Tuning a nanobody against a TetR-type protein

The starting design is a 113-residue nanobody that rests all three CDR loops, and some framework, on a largely helical target, an HTH TetR-type domain-containing protein from Actinomycetes. All structures and outcomes here come from computational prediction, not measurement.

Target: MARRRGWNGAPPASDEEASRRIVDTAVRLIAETGSDVSLAQVAASLGVIRQTVYRYYPTADALMRAAAIASVDGFLDRLTEAVRGMRDPAEAMAEAVMFTLRDVVRTPHLGILIAQPYAHTHPENLTSEEAQVFGVRMLERFDVDWAEYGFADESARHDLVEFLLRVLLSFFVAPNVPSRSDDELKSFIKRWVGGAILAQKR

Starting nanobody: DVQLVESGGGLVQPGGSLRLSCAASESISKYLLMAWYRQGPGEQRELVAVISNLGFTNYADSVKGRFTISRDNAKNMVYLLMSNLRPEDTAVYYCNRPFQTPWGQGTQVTVSS

Here is the predicted structure of the unmutated complex.
Amino acid sequence: MARRRGWNGAPPASDEEASRRIVDTAVRLIAETGSDVSLAQVAASLGVIRQTVYRYYPTADALMRAAAIASVDGFLDRLTEAVRGMRDPAEAMAEAVMFTLRDVVRTPHLGILIAQPYAHTHPENLTSEEAQVFGVRMLERFDVDWAEYGFADESARHDLVEFLLRVLLSFFVAPNVPSRSDDELKSFIKRWVGGAILAQKR
Amino acid sequence: DVQLVESGGGLVQPGGSLRLSCAASESISKYLLMAWYRQGPGEQRELVAVISNLGFTNYADSVKGRFTISRDNAKNMVYLLMSNLRPEDTAVYYCNRPFQTPWGQGTQVTVSS
């Protein structure tokens, strides 16, 4: 078999590009294998030695964390499309929750990060700084004027994010009984979650 | 420590069908995601299908339209209905929660004429 040059013959122009390619490769391999990936697997895919990857990500945990963050960007882009043009916060949030519940199977490692099952629980992760940053970034993708609806203060937005994360966790870890159609579930979320959001308007 | 027992594999001709079952030793209703993986000879294990506890699914491109994952939380069962099987579907099939150990023994599926 022909031997490849480093970086498959296309070396990066900067450390930032190198770092980005390493993370993007990790994301792709995770999606293809459905498992965490080693630094060695990433290096092999890029056509570099392990030391090159270690220079940017000294541990597998550091690389997996960066890959999770990069996967958030992809999810948020798809979410933005799903709620584009919706200015009513109850309708927009019902759509966003439904989208998230449907989309979790496309990014299983992100869903596990949010929903961590009982066997591997770190309860503090529900209120982690990373989860809050993710949630605030999500709110920023809406076409809703959050300030008009009582969420001008950063603490109000953080409270909303925590509430939403707890609602999502409930759906992630507890089955519906009785089962709801997608339309019924969206209506339930709009009534109860959307209603709570609208009640905060001053 | 959940134990997962896969069954339903066998020898089948191209174009045939099989239904794989996964029996869990504890309630699976608390697990957001359950998945089927497969590992062919000399290959890495790959994700085949995933299902959420709300019934949303995603599939590897190689099996879309041919395989259907389902779960029955009341019976602690996960299923994989495989149709229009091809020789490249030959593998040991495993059920698990994504990113979790341990793995079961799997069930062998062999597709050959």

Numbering runs sequentially along each chain, without an antibody scheme. The binder's CDR1 meets target Val104, Pro108 and Phe172, while CDR2 lies along Leu101 and Val105 and hydrogen-bonds to the Phe172 backbone. CDR3 and the framework reach the target loop around Gly34. Each candidate mutates the incumbent, the best binder so far.

1. Q: Does Lys30Arg/Leu54Phe/Asn58Tyr/Pro98Gly gain or lose affinity? A: It is predicted to lose affinity. In CDR2, Phe54 keeps leucine's contact with target Leu101 and adds Phe171, Pro175 and Leu185, but binder Leu47 and Asn53 lose hydrogen bonds to the target backbone. Those losses may outweigh the packing, though no single mutation can be blamed.

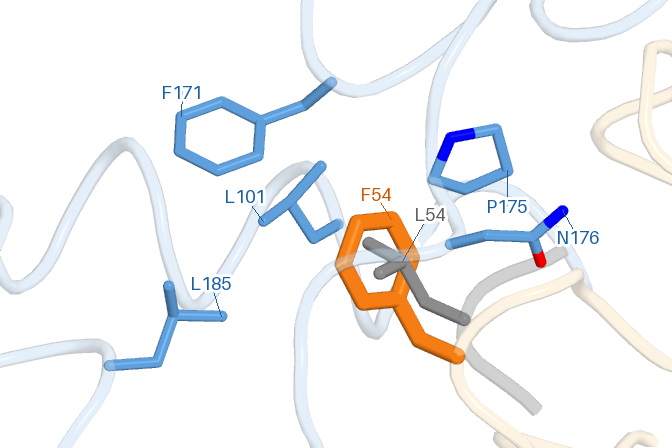
Leu54Phe near Leu101, Phe171 and Pro175, with the old side chain gray, the new one orange and target residues blue. Dashes in these pictures mark polar contacts in a single prediction; the text goes by what most predictions agree on, which may be fewer bonds.

2. Q: Does Lys30Arg/Tyr31Arg/Leu54Phe/Thr57Ile make the binder stickier? A: No, less sticky in the model. Phe54 again touches more of the target, but Arg31 gives up tyrosine's contact with target Pro117, and binder Leu47 leaves target Thr33 and Gly34. The effect of each mutation remains unresolved.

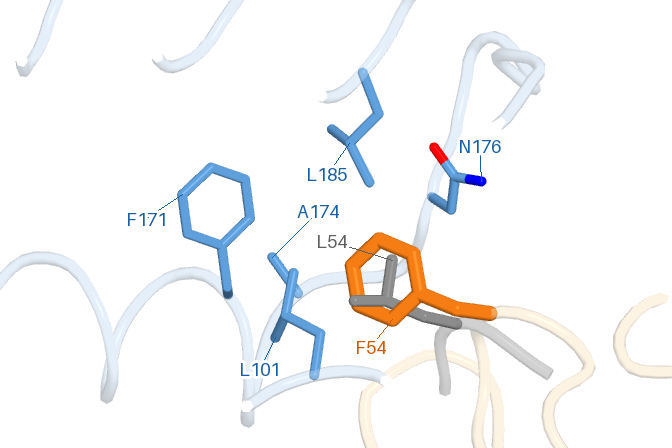
Leu54Phe near target Leu101, Phe171, Asn176 and Leu185.

3. Q: What would you anticipate from Tyr31Phe? A: Essentially no change in predicted binding. Without its hydroxyl, this CDR1 residue no longer rests on target Pro117, and binder Leu47 loses its hydrogen bond to target Thr33. Neither contact seems essential.

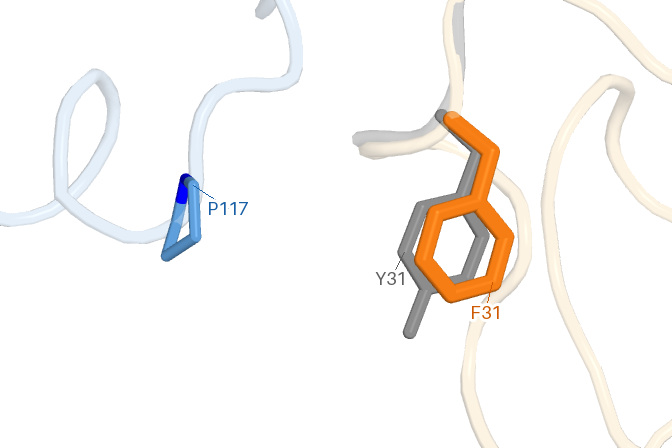
Tyr31Phe with target Pro117.

4. Q: Should I prioritize Ser52Ile? A: No, computed binding falls. In CDR2, serine only grazes target Val104 and Val105, whereas isoleucine presses against Val105. Meanwhile, binder Leu32 loses target Ala115 and binder Phe56 loses target Asp182, so the branched side chain may shift the fit.

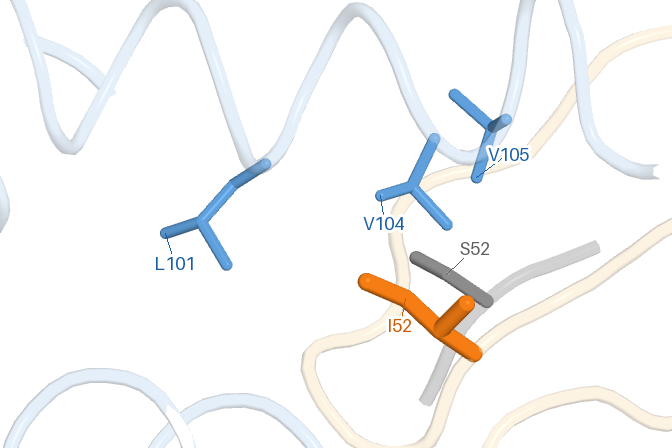
Ser52Ile near target Leu101, Val104 and Val105.

5. Q: Does Phe99Gly raise binding? A: It is predicted to, and this candidate becomes the incumbent. The CDR3 phenylalanine lies against target Ile30, Ser35, Asp36, Pro108, His109 and Ile112, while glycine only brushes the Gly34 loop and Ile112. Contacts alone do not explain the gain; perhaps the ring crowds this spot.

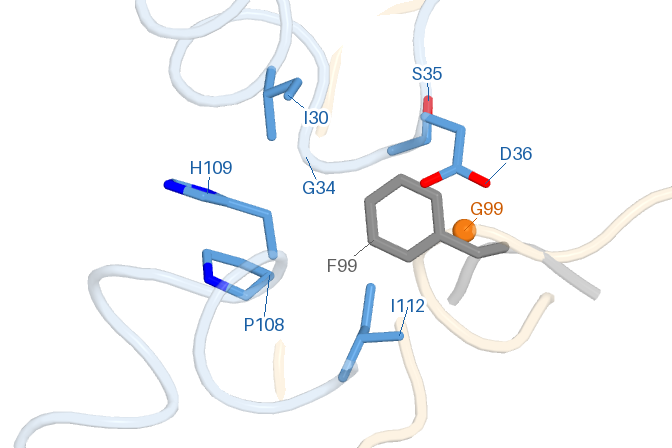
Phe99Gly near target Gly34, Ser35, Asp36, Pro108 and Ile112.

6. Q: Quick check on Asn53Phe: gain, loss or wash? A: A predicted loss. This CDR2 asparagine hydrogen-bonds to the target's Phe172 backbone and touches Pro175. Phenylalanine meets Phe171 and Phe172 but cannot make that bond, suggesting that a small polar side chain fits better.

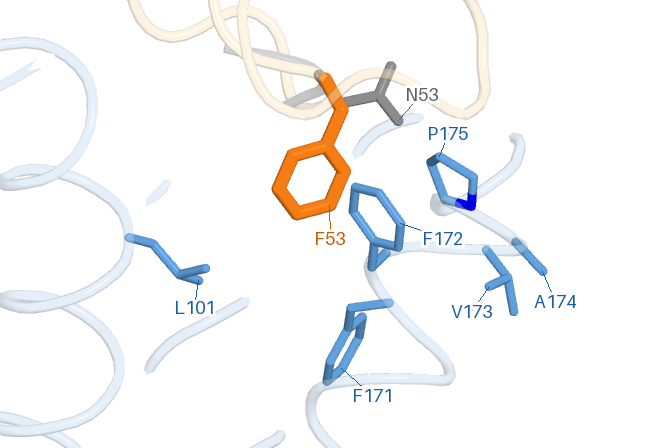
Asn53Phe near target Phe171, Phe172 and Pro175.

7. Q: Does Asn53Tyr gain or lose affinity? A: It loses a great deal of modelled affinity. Tyrosine keeps the contact with target Pro175, but its hydroxyl does not replace the bond to Phe172. The ring may be too bulky here.

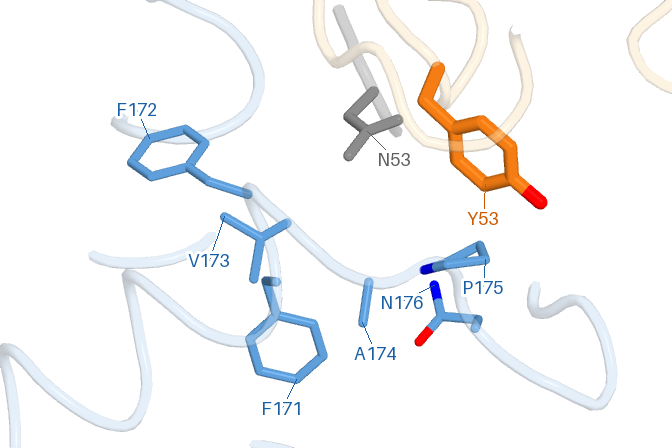
Asn53Tyr near target Phe172, Val173 and Pro175.

8. Q: Does Asn53Lys make the binder stickier? A: No, far less sticky by prediction. Lysine retains Pro175 and hydrogen-bonds to the backbones of target Phe172 and Val173. Bonding alone therefore seems insufficient: asparagine's compact, neutral shape probably matters too.

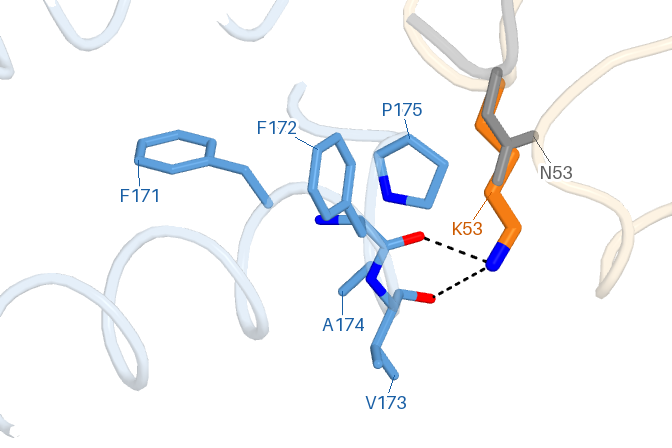
Asn53Lys near target Phe172, Val173 and Pro175.

9. Q: What would you anticipate from Leu32Ser? A: Essentially unchanged computed binding, so the incumbent stays. This CDR1 position lets go of target Gly111 and Ala115 but keeps Phe172. Binder Gln44 and Arg45 gain hydrogen bonds to target Glu32 and Thr33, while binder Tyr37 loses its bond to Gly34. Leucine's bulk appears dispensable.

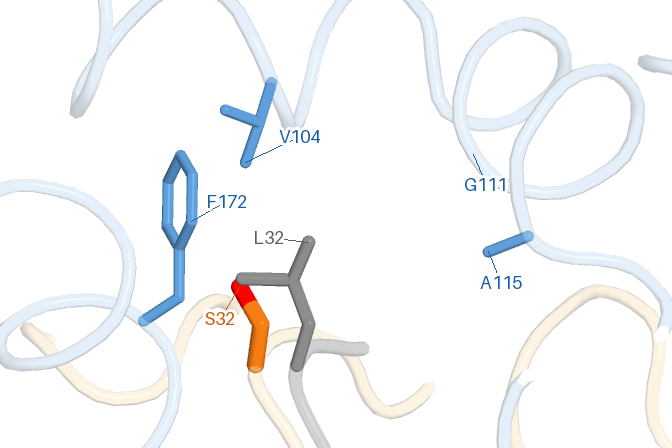
Leu32Ser near target Gly111, Ala115 and Phe172.

10. Q: Should I prioritize Leu33Lys/Asn53Tyr/Leu54Phe/Phe56Gln? A: No, predicted binding falls steeply. The original side chains contact target Pro108, Phe172, Leu101 and Arg102, but the candidate has no reliable placement from which to read new contacts. Asn53Tyr is costly alone and could account for much of the drop.

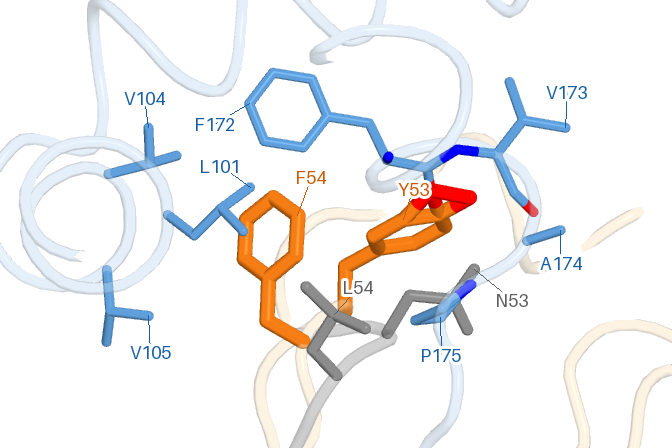
Leu54Phe/Asn53Tyr near target Leu101, Phe172 and Pro175.

11. Q: Does Leu33Gln/Phe56Val/Asn58Met/Gly99Ser raise binding? A: No, it sharply lowers expected binding. The mutations replace a leucine on target Pro108, a ring on Leu101 and Arg102, an asparagine on Val105 and the glycine beside Gly34. The resulting pose is too uncertain to show which matters most.

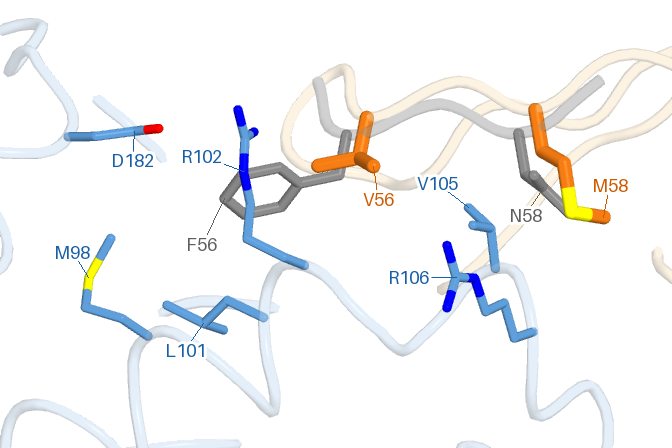
Phe56Val/Asn58Met near target Leu101, Arg102 and Val105.

12. Q: Leu33Gln by itself: gain, loss or wash? A: A large predicted loss. In CDR1, glutamine still touches target Pro108 and adds a hydrogen bond to the Val104 backbone. One bond probably cannot repay the cost of burying an amide in this nonpolar patch. This mutation may also explain much of the previous result.

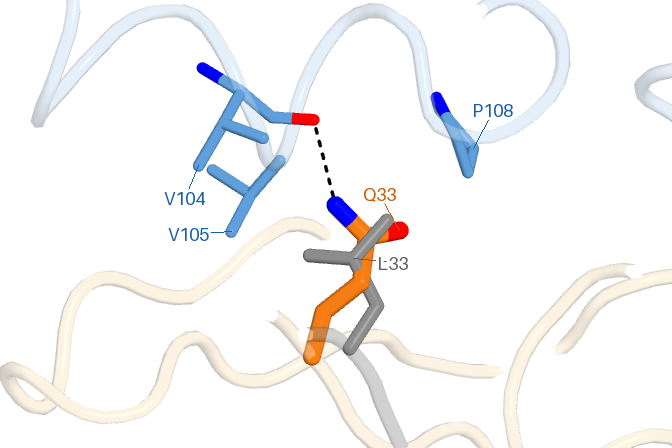
Leu33Gln near target Val104, Val105 and Pro108.

13. Q: Does Val50Ala/Ile51Leu/Ser52Arg/Arg97Gln gain or lose affinity? A: It loses heavily in the prediction, with no trustworthy pose. The three CDR2 positions normally touch or skim target Val105, while binder Arg97 has no consistent contact. Shrinking position 50 or putting a long, charged residue at 52 could disturb that surface, but neither is tested alone.

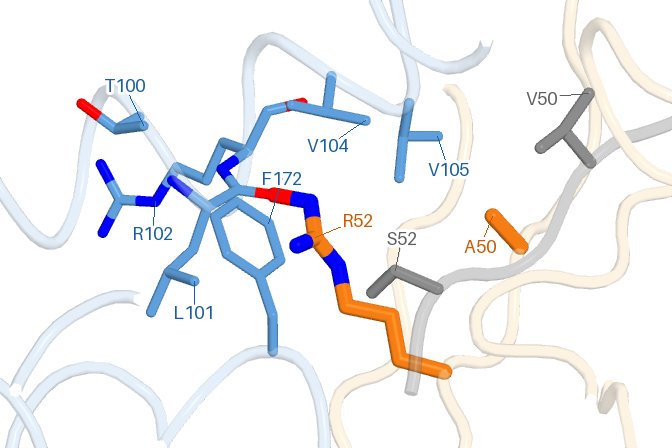
Ser52Arg/Val50Ala near target Leu101, Val104 and Val105.

14. Q: Does Leu32Asn make the binder stickier? A: Yes, it is modelled as stickier and becomes the incumbent. Asparagine keeps target Phe172 and releases Gly111 and Ala115, while binder Leu33 gains target Val104. The framework hydrogen bonds rearrange just as with serine, so the contacts do not reveal why asparagine does better.

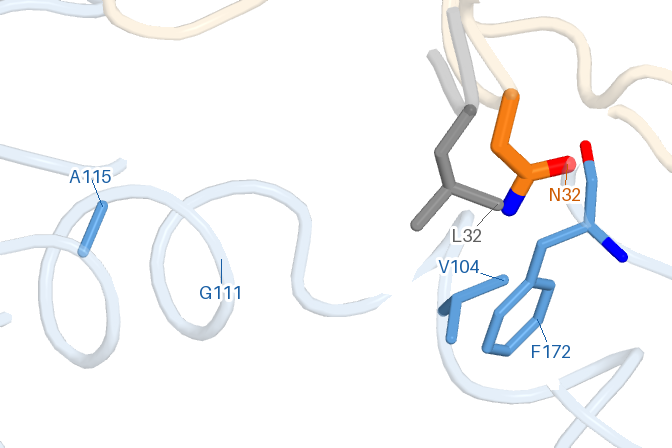
Leu32Asn near target Val104, Gly111, Ala115 and Phe172.

15. Q: What would you anticipate from Val50Ile/Leu54Gln/Phe56Tyr/Thr101Ser? A: A predicted improvement, and all four carry forward. Ile50 extends from target Val105 to Pro108, which binder Leu33 relinquishes. Gln54 trades leucine's packing for a hydrogen bond to the target's Phe171 backbone. Tyr56 keeps the ring's contacts and adds a bond to target Asp182, while Ser101 in CDR3 makes no lasting contact. The credit belongs to the set.

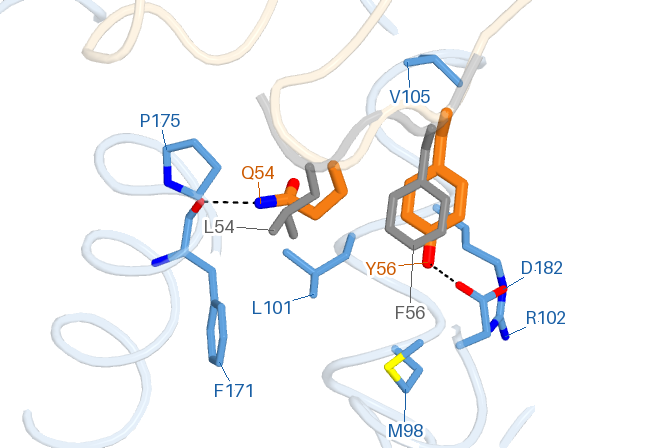
Phe56Tyr/Leu54Gln near target Leu101, Arg102, Phe171 and Asp182.

16. Q: Should I prioritize the reversal Tyr56Phe? A: No particular reason; predicted binding is about level, and tyrosine stays. Phenylalanine loses the hydrogen bond but still lies against target Leu101, Arg102, Val105 and Asp182. The hydroxyl is thus unlikely to explain the preceding gain.

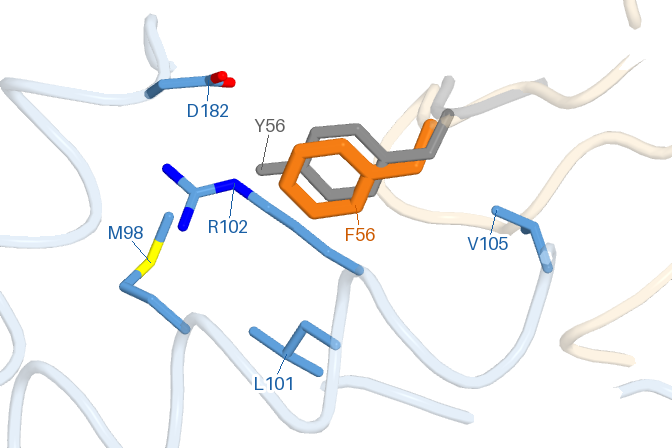
Tyr56Phe near target Leu101, Arg102, Val105 and Asp182.

The best design overall is candidate 15, carrying Leu32Asn/Val50Ile/Leu54Gln/Phe56Tyr/Phe99Gly/Thr101Ser. It is predicted to bind far better than the start, with a confidently modelled interface.

Final nanobody: DVQLVESGGGLVQPGGSLRLSCAASESISKYNLMAWYRQGPGEQRELVAIISNQGYTNYADSVKGRFTISRDNAKNMVYLLMSNLRPEDTAVYYCNRPGQSPWGQGTQVTVSS

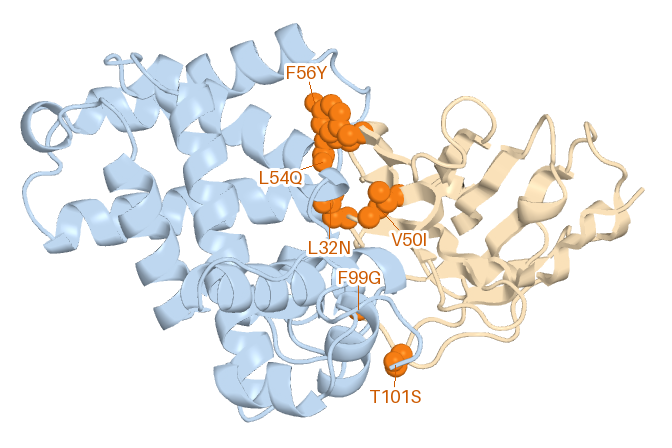
The final complex, with the target pale blue, the binder pale orange and side chains that differ from the start as orange spheres.

What does this target want? The predictions favor nonpolar cover for its Leu101, Val104, Val105 and Pro108 surface: leucine at binder position 33, an aromatic ring at 56 and, as part of a combined change, isoleucine at 50. Beside target Phe171 and Phe172, they favor neutral amides, with asparagine at binder positions 32 and 53; glutamine at 54 also fits, though it is untested alone. They favor glycine over phenylalanine at binder position 99, where the final design bonds backbone to backbone with target Gly34, close to the contacts of framework Tyr37 and Leu47.

The predictions argue against glutamine at binder position 33, added bulk at 52, and rings or lysine at 53. Every combination containing Phe54 also fares worse, although its own role is unresolved. Extra packing or another hydrogen bond is not enough by itself to predict tighter binding.